Reading an Antibody Interface on SRP19, One Mutation at a Time

The target is the 19 kDa protein of the signal recognition particle, from an archaeon of the TACK group; the sequence shown may be a single domain of it. In cells, this protein binds the particle's RNA.

Target sequence: MRYKNCLIIWLNYFNRELTRKEGRRIAVNKAIRNPTLNELRDILLSMGYKIIDVKKARYPSSWWVESGYVVIDKDSIASNESKRSILYKTAKEWRRRRGG

The binder is an antibody Fv, made of a heavy chain (HC) and a light chain (LC). Residues are numbered sequentially along each chain as shown, not by an antibody numbering scheme.

Starting sequence: VH: QVQLVQSGGEVKKPGASVKVSCKASGYTFTHIFISWVRQAPGQGLEWMGWINLNIGYTNYEQKFQGRVTMTTDTSTGTAYMELRSLTSDDTAVYYCARLPYFILPNINDDEIGVWGQGTTVTVSS VL: DIQLTQSPDSLAVSLGERATINCKSSQSLLLSYYKKNLLAWYQQKPGQPPKLLIYWASTRASGVPDRFSGSGSGTDFTLTISSLQAEDVAVYYCQQDLKLPFTFGGGTKVDIK

The target site is mixed in character. Helical residues such as Asp42, Leu45, Ser46 and Met47 lie beside a loop containing Gly48 and Lys50, a strand containing Ile52 and Asp73, and a further patch at Asp75, Ser76 and Ile77. Arg97 lies on another helix. In the starting model, the heavy chain covers mainly the first helix: HC His31, Phe33 and Ile103 touch target Leu45, HC Tyr57 touches Ser46 and Met47, and HC Trp50 rests on Gly48. The light chain covers the loop and strands: LC Tyr33 and Tyr34 meet target Ile52, while LC Ser32 hydrogen-bonds to Asp75.

All structures and changes in binding described here were computed; none was measured.

Each round starts from the parent sequence, the best design so far. Try to answer each question before reading on.

1. What happens with tyrosine in place of HC Phe102, in the third heavy-chain loop (CDR-H3)? Result: the mutant is a poorer predicted binder, and the parent sequence stays. Phe102 makes only a marginal contact with target Lys50. The tyrosine variant has no reliable modelled placement, so its new contacts cannot be read. The mutation keeps the aromatic ring and adds a polar hydroxyl, which may be unwelcome here, but the contacts do not establish that.

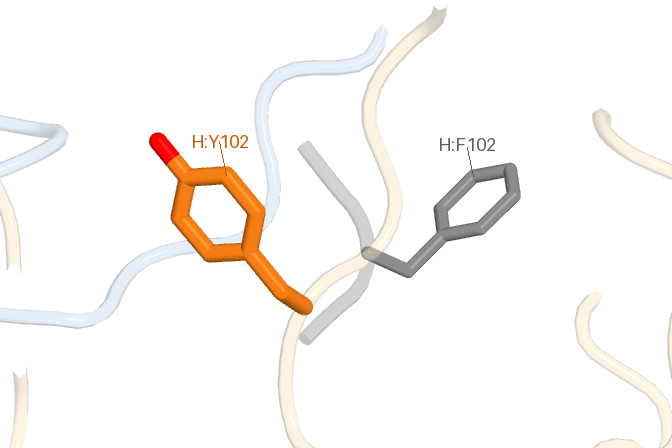
Close-up of tyrosine in place of HC Phe102, with the old side chain gray and the new one orange; target residues would be blue, but none is close enough to be drawn. Here and below, any dashes link polar atoms that lie close in one sampled model; only those that persist from model to model count as bonds in the text.

2. Can a larger aromatic do the work of HC Tyr57? This round puts tryptophan in place of Tyr57, in CDR-H2. Result: predicted affinity is essentially unchanged, so the parent sequence is kept. Tyr57 touches target Ser46 and Met47; tryptophan keeps Met47 and loses Ser46. Both side chains are large and aromatic, which probably lets either one cover the methionine.

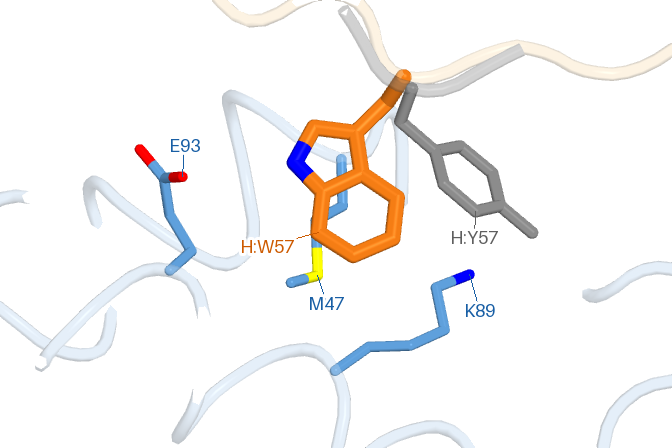
Close-up of tryptophan in place of HC Tyr57, the old binder laid onto the new pose, with target Met47, Lys89 and Glu93.

3. What follows from two light-chain mutations in CDR-L1, aspartate in place of LC Ser32 and valine in place of LC Leu38? Result: the pair is predicted to bind about as well as the parent sequence, which remains in place. Ser32 had hydrogen bonds to target Asp75 through both its backbone and its side chain, and these disappear. Two acids facing each other would be expected to repel. Leu38's slight contact with Lys50 also goes. The whole pose shifts, however, and HC Asn52 gains a hydrogen bond to the backbone of target Ser46 while HC Tyr57 reaches Lys89. Such gains may offset the losses, but the two mutations cannot be separated.

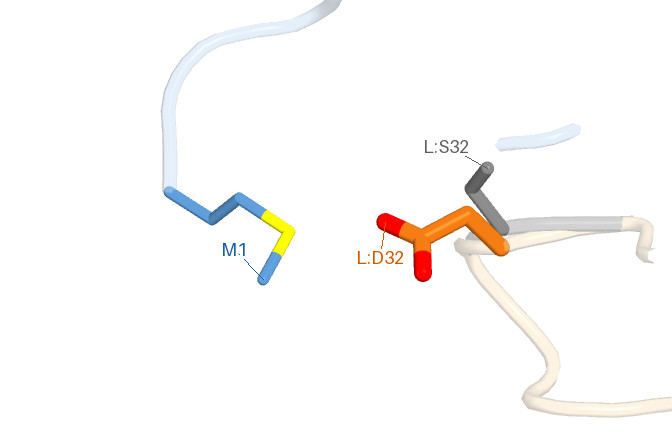
Close-up of aspartate in place of LC Ser32, the old binder laid onto the new pose, with target Met1.

4. How does the design respond to leucine in place of HC Trp50, in CDR-H2, together with glycine in place of LC Ser32? Result: predicted affinity is much lower, and the parent sequence stays. In the parent, Trp50 rests on target Gly48 and Ser32 hydrogen-bonds to Asp75. Leucine is smaller and not aromatic, and glycine has no side chain to bond with. Neither residue can be placed reliably in the variant, so this round cannot say which change costs more.

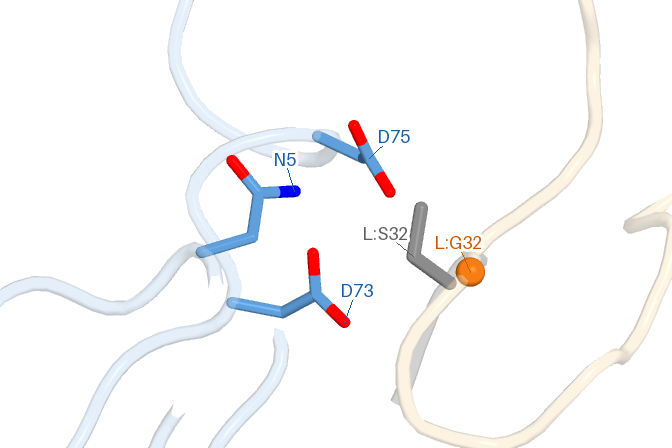
Close-up of glycine in place of LC Ser32, the variant laid onto the earlier design's pose, with target Asn5, Asp73 and Asp75.

5. And if leucine replaces HC Trp50 alone? Result: the predicted effect is negative, though less severe than for the pair, and the parent sequence is unchanged. This isolates a cost at Trp50. The likely reason is the loss of a broad aromatic surface over target Gly48, although the variant again lacks a dependable pose. The larger drop in the pair hints that glycine at LC 32 also hurts, but that mutation was not tested alone.

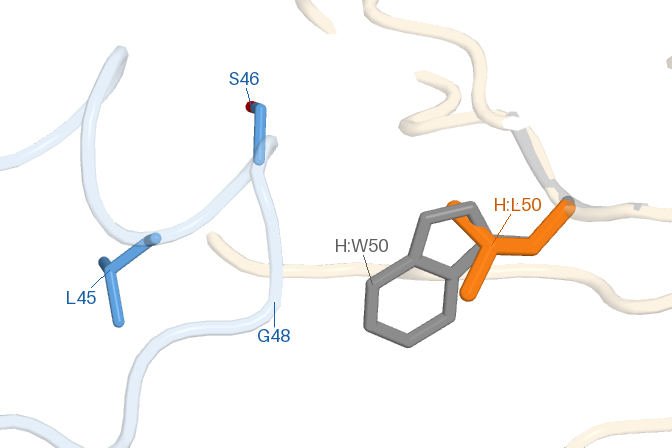
Close-up of leucine in place of HC Trp50, the variant laid onto the earlier design's pose, with target Leu45, Ser46 and Gly48.

6. What can a residue that does not touch the target contribute? Here aspartate takes the place of HC Phe29, in CDR-H1. Result: this is a better predicted binder and becomes the new parent sequence. Position 29 makes no lasting contact before or after, so no direct contact explains the gain. The pose shifts: HC His31 reaches target Ser46 and HC Asn52 hydrogen-bonds to that residue's backbone, while HC Ile55 leaves Arg97. An acid may also suit the target's strongly basic surface at a distance, but that is only an inference.

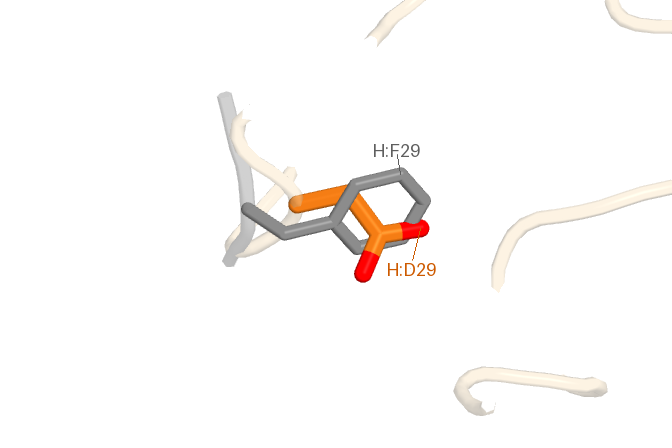
Close-up of aspartate in place of HC Phe29, the old binder laid onto the new pose; no target residue is close enough to be drawn.

7. Does LC Leu31, in CDR-L1, need to be greasy? The mutation is threonine in place of Leu31. Result: predicted affinity is lower, so the parent sequence carries on. Leu31 lightly touches target Lys50, Ile52 and Asp73, and threonine holds none of them. A smaller, more polar side chain probably offers less hydrophobic cover. LC Tyr34 also loses its contact with Ile52.

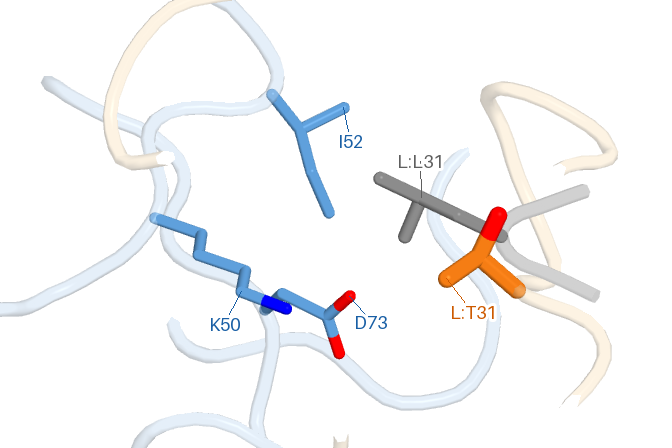
Close-up of threonine in place of LC Leu31, with target Lys50, Ile52 and Asp73.

8. How much does one hydroxyl matter? Phenylalanine goes in place of HC Tyr101, in CDR-H3. Result: no real change in predicted affinity, and the parent sequence is retained. Tyr101 hydrogen-bonds to the backbone of target Gly48 and lies against Gly48 and Lys50. Phenylalanine cannot make that bond but keeps both packing contacts, so the aromatic ring may be contributing more than the hydroxyl. The pose also shifts, with other contacts exchanged around it.

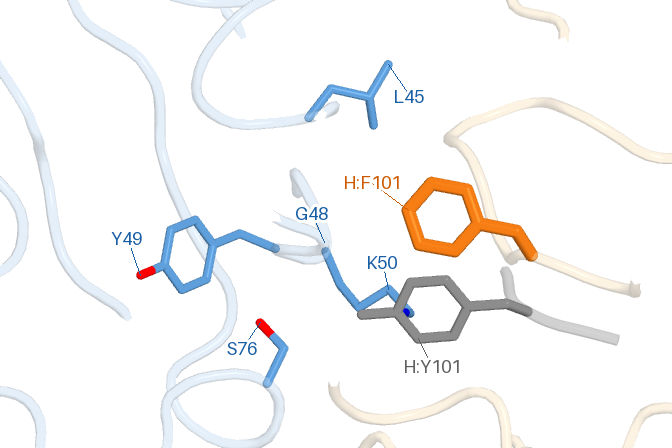
Close-up of phenylalanine in place of HC Tyr101, with target Leu45, Gly48, Tyr49, Lys50 and Ser76.

9. Is bigger better in CDR-H2? Two mutations enter together: alanine in place of HC Ile55, and histidine in place of LC Ala61, in CDR-L2. Result: the double mutant is a better predicted binder and becomes the parent sequence. Ile55 touched target Ser46 and Glu93, whereas alanine only grazes Ser46. LC 61 has no lasting contact in either form. Meanwhile, HC Tyr57 gains a hydrogen bond and packing with Glu93, perhaps because the smaller alanine leaves it more room. The credit cannot be divided between the two mutations.

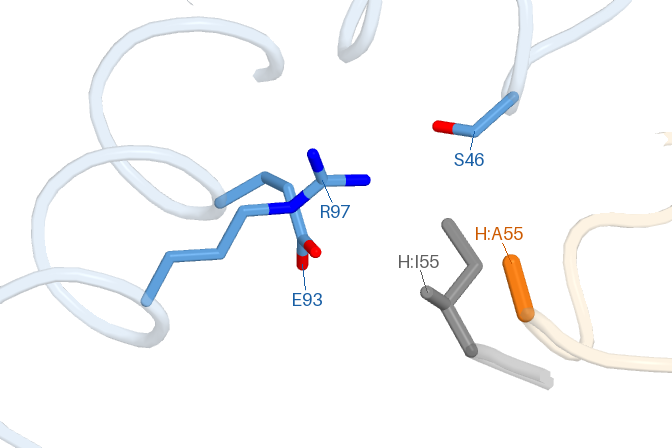
Close-up of alanine in place of HC Ile55, with target Ser46, Glu93 and Arg97.

10. Will CDR-H2 tolerate proline in place of HC Thr58? Result: the mutant is a poorer predicted binder, and the parent sequence holds. Position 58 has no lasting target contact in either model. The losses appear in CDR-H3, where backbone hydrogen bonds from HC Phe102 to target Lys50 and from HC Ile103 to Ile51 vanish. Proline restricts the backbone, which may disturb the surrounding loops, but the contacts do not trace how.

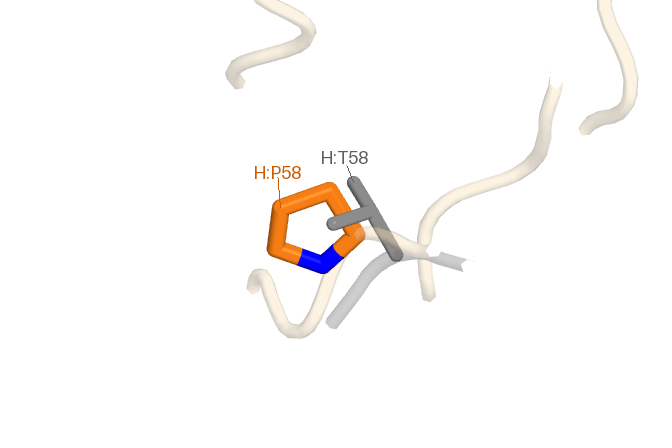
Close-up of proline in place of HC Thr58; no target residue is close enough to be drawn.

11. Would a longer, uncharged side chain help at LC 32? This round tries glutamine in place of Ser32. Result: predicted affinity barely moves, so the parent sequence is kept. In this parent, Ser32 no longer holds target Asp75, and glutamine makes no lasting contact either. With nothing gained or lost at the position, a neutral outcome is unsurprising.

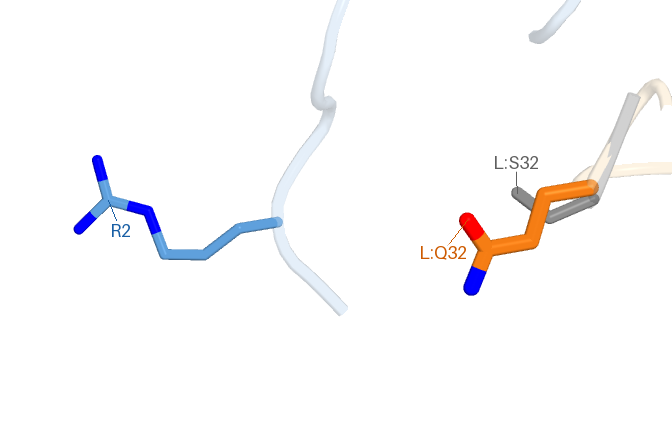
Close-up of glutamine in place of LC Ser32, with target Arg2.

12. Now that HC Tyr57 reaches target Glu93, what does isoleucine in its place do? Result: the predicted effect is negative, and the parent sequence remains. Isoleucine still touches Met47 and Glu93 and even adds Ser46, but it cannot hydrogen-bond to Glu93 as tyrosine does. Losing that polar partner for an acid is the likeliest cost. HC Leu104 also drops its contact with Ile51.

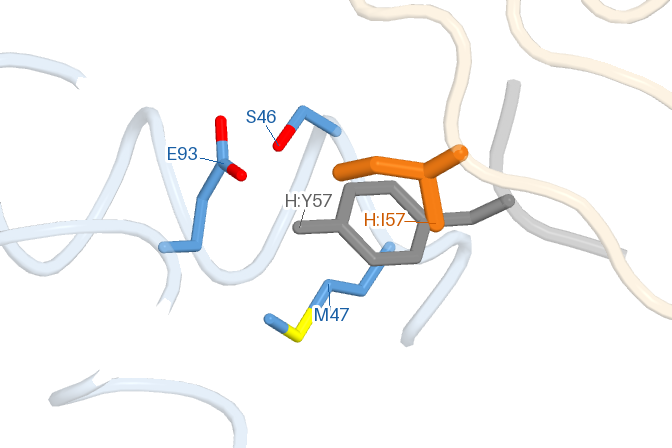
Close-up of isoleucine in place of HC Tyr57, with target Ser46, Met47 and Glu93.

13. What if two tyrosines are stripped to glycine, at HC Tyr101 and LC Tyr34? Result: this is a poorer predicted binder, and the parent sequence stands. Tyr101 had bonded to the backbone of target Gly48 and covered Lys50; glycine leaves only a trace of contact with Lys50. Tyr34 had bonded to the backbone of Ile51, and that is gone. Removing both side chains plausibly sacrifices aromatic cover, but the two losses cannot be weighed separately.

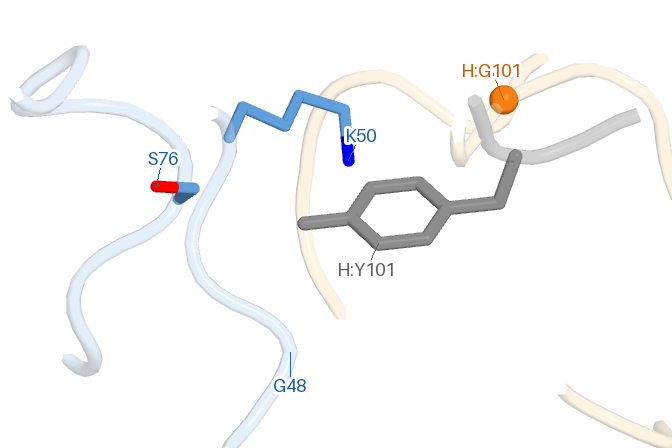
Close-up of glycine in place of HC Tyr101, with target Gly48, Lys50 and Ser76.

14. What does a positive charge do at LC 32? Arginine goes in place of Ser32. Result: predicted affinity is higher, and this becomes the parent sequence. Where serine had no lasting contact, arginine forms a salt bridge with target Asp75, packs against it, and adds a backbone hydrogen bond. Opposite charges attract, which is the simplest explanation. The pose shifts too, and HC His31 now packs against and hydrogen-bonds to Arg41.

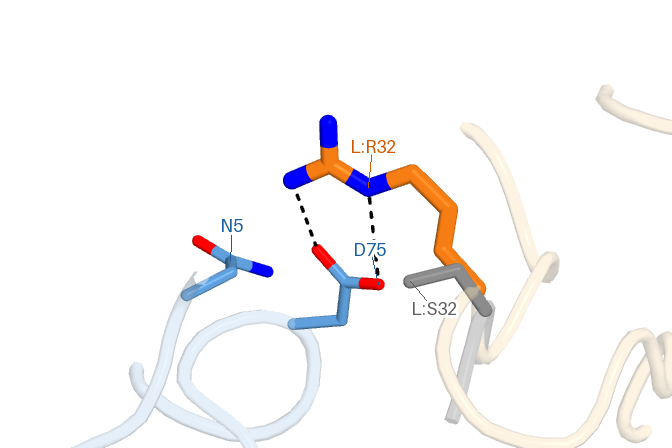
Close-up of arginine in place of LC Ser32, the old binder laid onto the new pose, with target Asn5 and Asp75.

15. Can LC Leu100, in CDR-L3, become aromatic? The mutation is tyrosine in place of Leu100. Result: predicted affinity falls sharply, and the parent sequence stays. Leucine sits against target Met47 and Gly48. Tyrosine gains a hydrogen bond to the backbone of Gly48 and touches Ser76, but gives up Met47. A bulkier, more polar side chain may fit this spot badly. The pose shifts, and HC His31 loses Arg41.

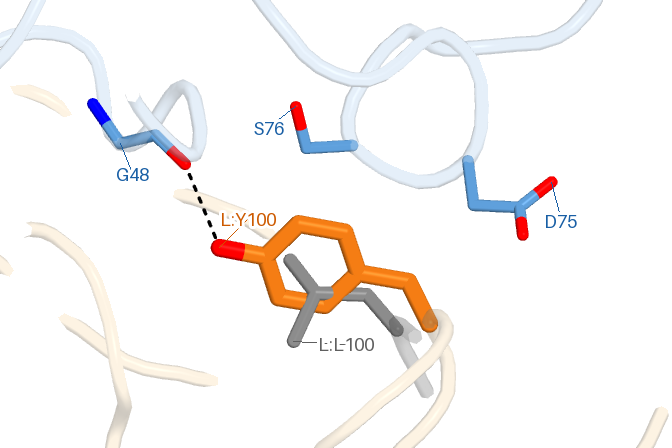
Close-up of tyrosine in place of LC Leu100, the old binder laid onto the new pose, with target Gly48, Asp75 and Ser76.

16. Does tryptophan in place of HC Tyr57 still pass, now alongside glycine in place of HC Phe102? Result: the pair is a far poorer predicted binder, so the parent sequence is unchanged. Tyr57 now touches target Asp42, Ile43, Glu93 and Arg97; tryptophan keeps most of these but loses Glu93. Backbone hydrogen bonds from HC Gly56 to Arg96 and from HC Thr58 to Glu93 also disappear, as does Phe102's faint contact with Lys50. Tryptophan may suit this pose less well than the first one, but glycine could equally be to blame.

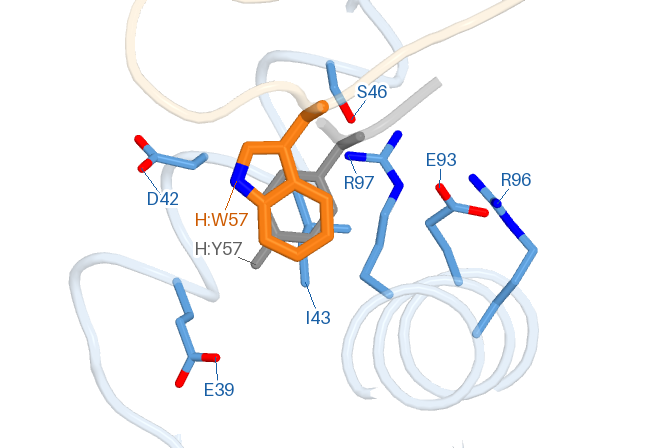
Close-up of tryptophan in place of HC Tyr57, with target Glu39, Asp42, Ile43, Ser46, Glu93, Arg96 and Arg97.

17. Is the ring at HC 102 needed at all? Leucine takes the place of Phe102. Result: the mutant is predicted to bind about equally well, and the parent sequence is kept. Both side chains make the same slight contact with target Lys50. Both are also hydrophobic, which may be what matters here more than aromaticity.

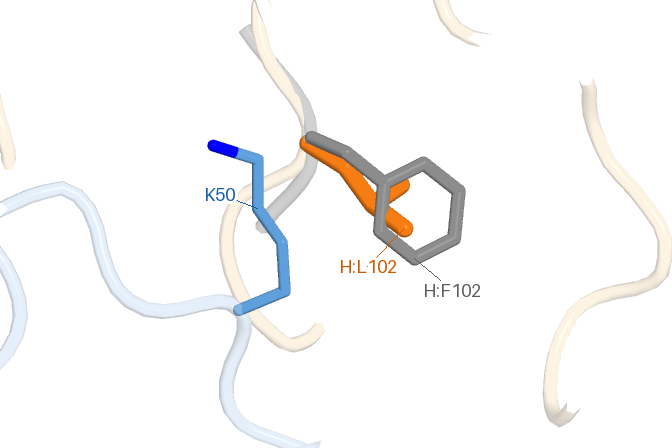
Close-up of leucine in place of HC Phe102, with target Lys50.

The best design overall is therefore the parent sequence set in round 14. It carries aspartate at HC 29, alanine at HC 55, arginine at LC 32 and histidine at LC 61, and is predicted to bind far better than the starting sequence.

Final sequence: VH: QVQLVQSGGEVKKPGASVKVSCKASGYTDTHIFISWVRQAPGQGLEWMGWINLNAGYTNYEQKFQGRVTMTTDTSTGTAYMELRSLTSDDTAVYYCARLPYFILPNINDDEIGVWGQGTTVTVSS VL: DIQLTQSPDSLAVSLGERATINCKSSQSLLLRYYKKNLLAWYQQKPGQPPKLLIYWASTRHSGVPDRFSGSGSGTDFTLTISSLQAEDVAVYYCQQDLKLPFTFGGGTKVDIK

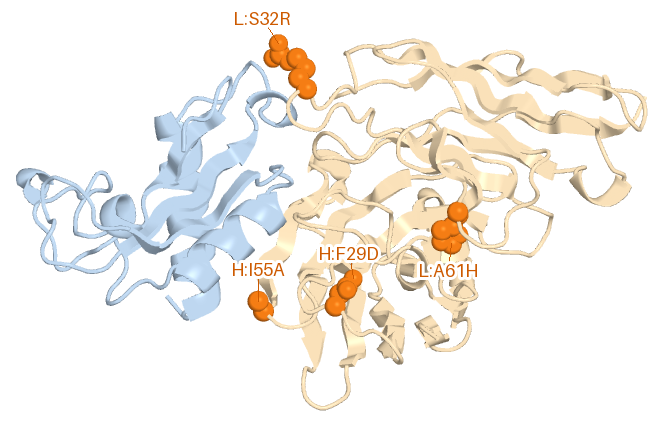
The whole final complex, target pale blue and binder pale orange, with the side chains that differ from the start as orange spheres.

What this target wants from a binder

The predictions favor a heavy chain that covers the first helix with aromatic and hydrophobic side chains. Keep tryptophan at HC 50: leucine there was costly on its own. Keep tyrosine at HC 57, where it can both pack and hydrogen-bond to target Glu93. Isoleucine was worse once that contact existed; tryptophan was neutral in the first pose, and its later failure came with a second mutation.

At HC 55, small alanine is compatible with the best model, though its benefit is not separated from that of histidine at LC 61. Aspartate at HC 29 is favored without a contact to explain it. At HC 102, phenylalanine or leucine serves, while tyrosine does not. At HC 101, an aromatic ring appears sufficient, with or without its hydroxyl. Avoid proline at HC 58.

On the light chain, the clearest lesson is charge pairing: arginine at LC 32 suits target Asp75, while glutamine brought no gain, and neither did aspartate in a paired test. Keep leucine at LC 31, where threonine loses contact, and at LC 100, where tyrosine was strongly disfavored.

More broadly, the predictions favor matching each side chain to its surroundings: hydrophobic cover near Leu45, Met47 and Ile52, a positive charge beside Asp75, and a hydrogen-bonding partner for Glu93. A new hydrogen bond is no guarantee of improvement if a well-fitting hydrophobic contact is lost to make it.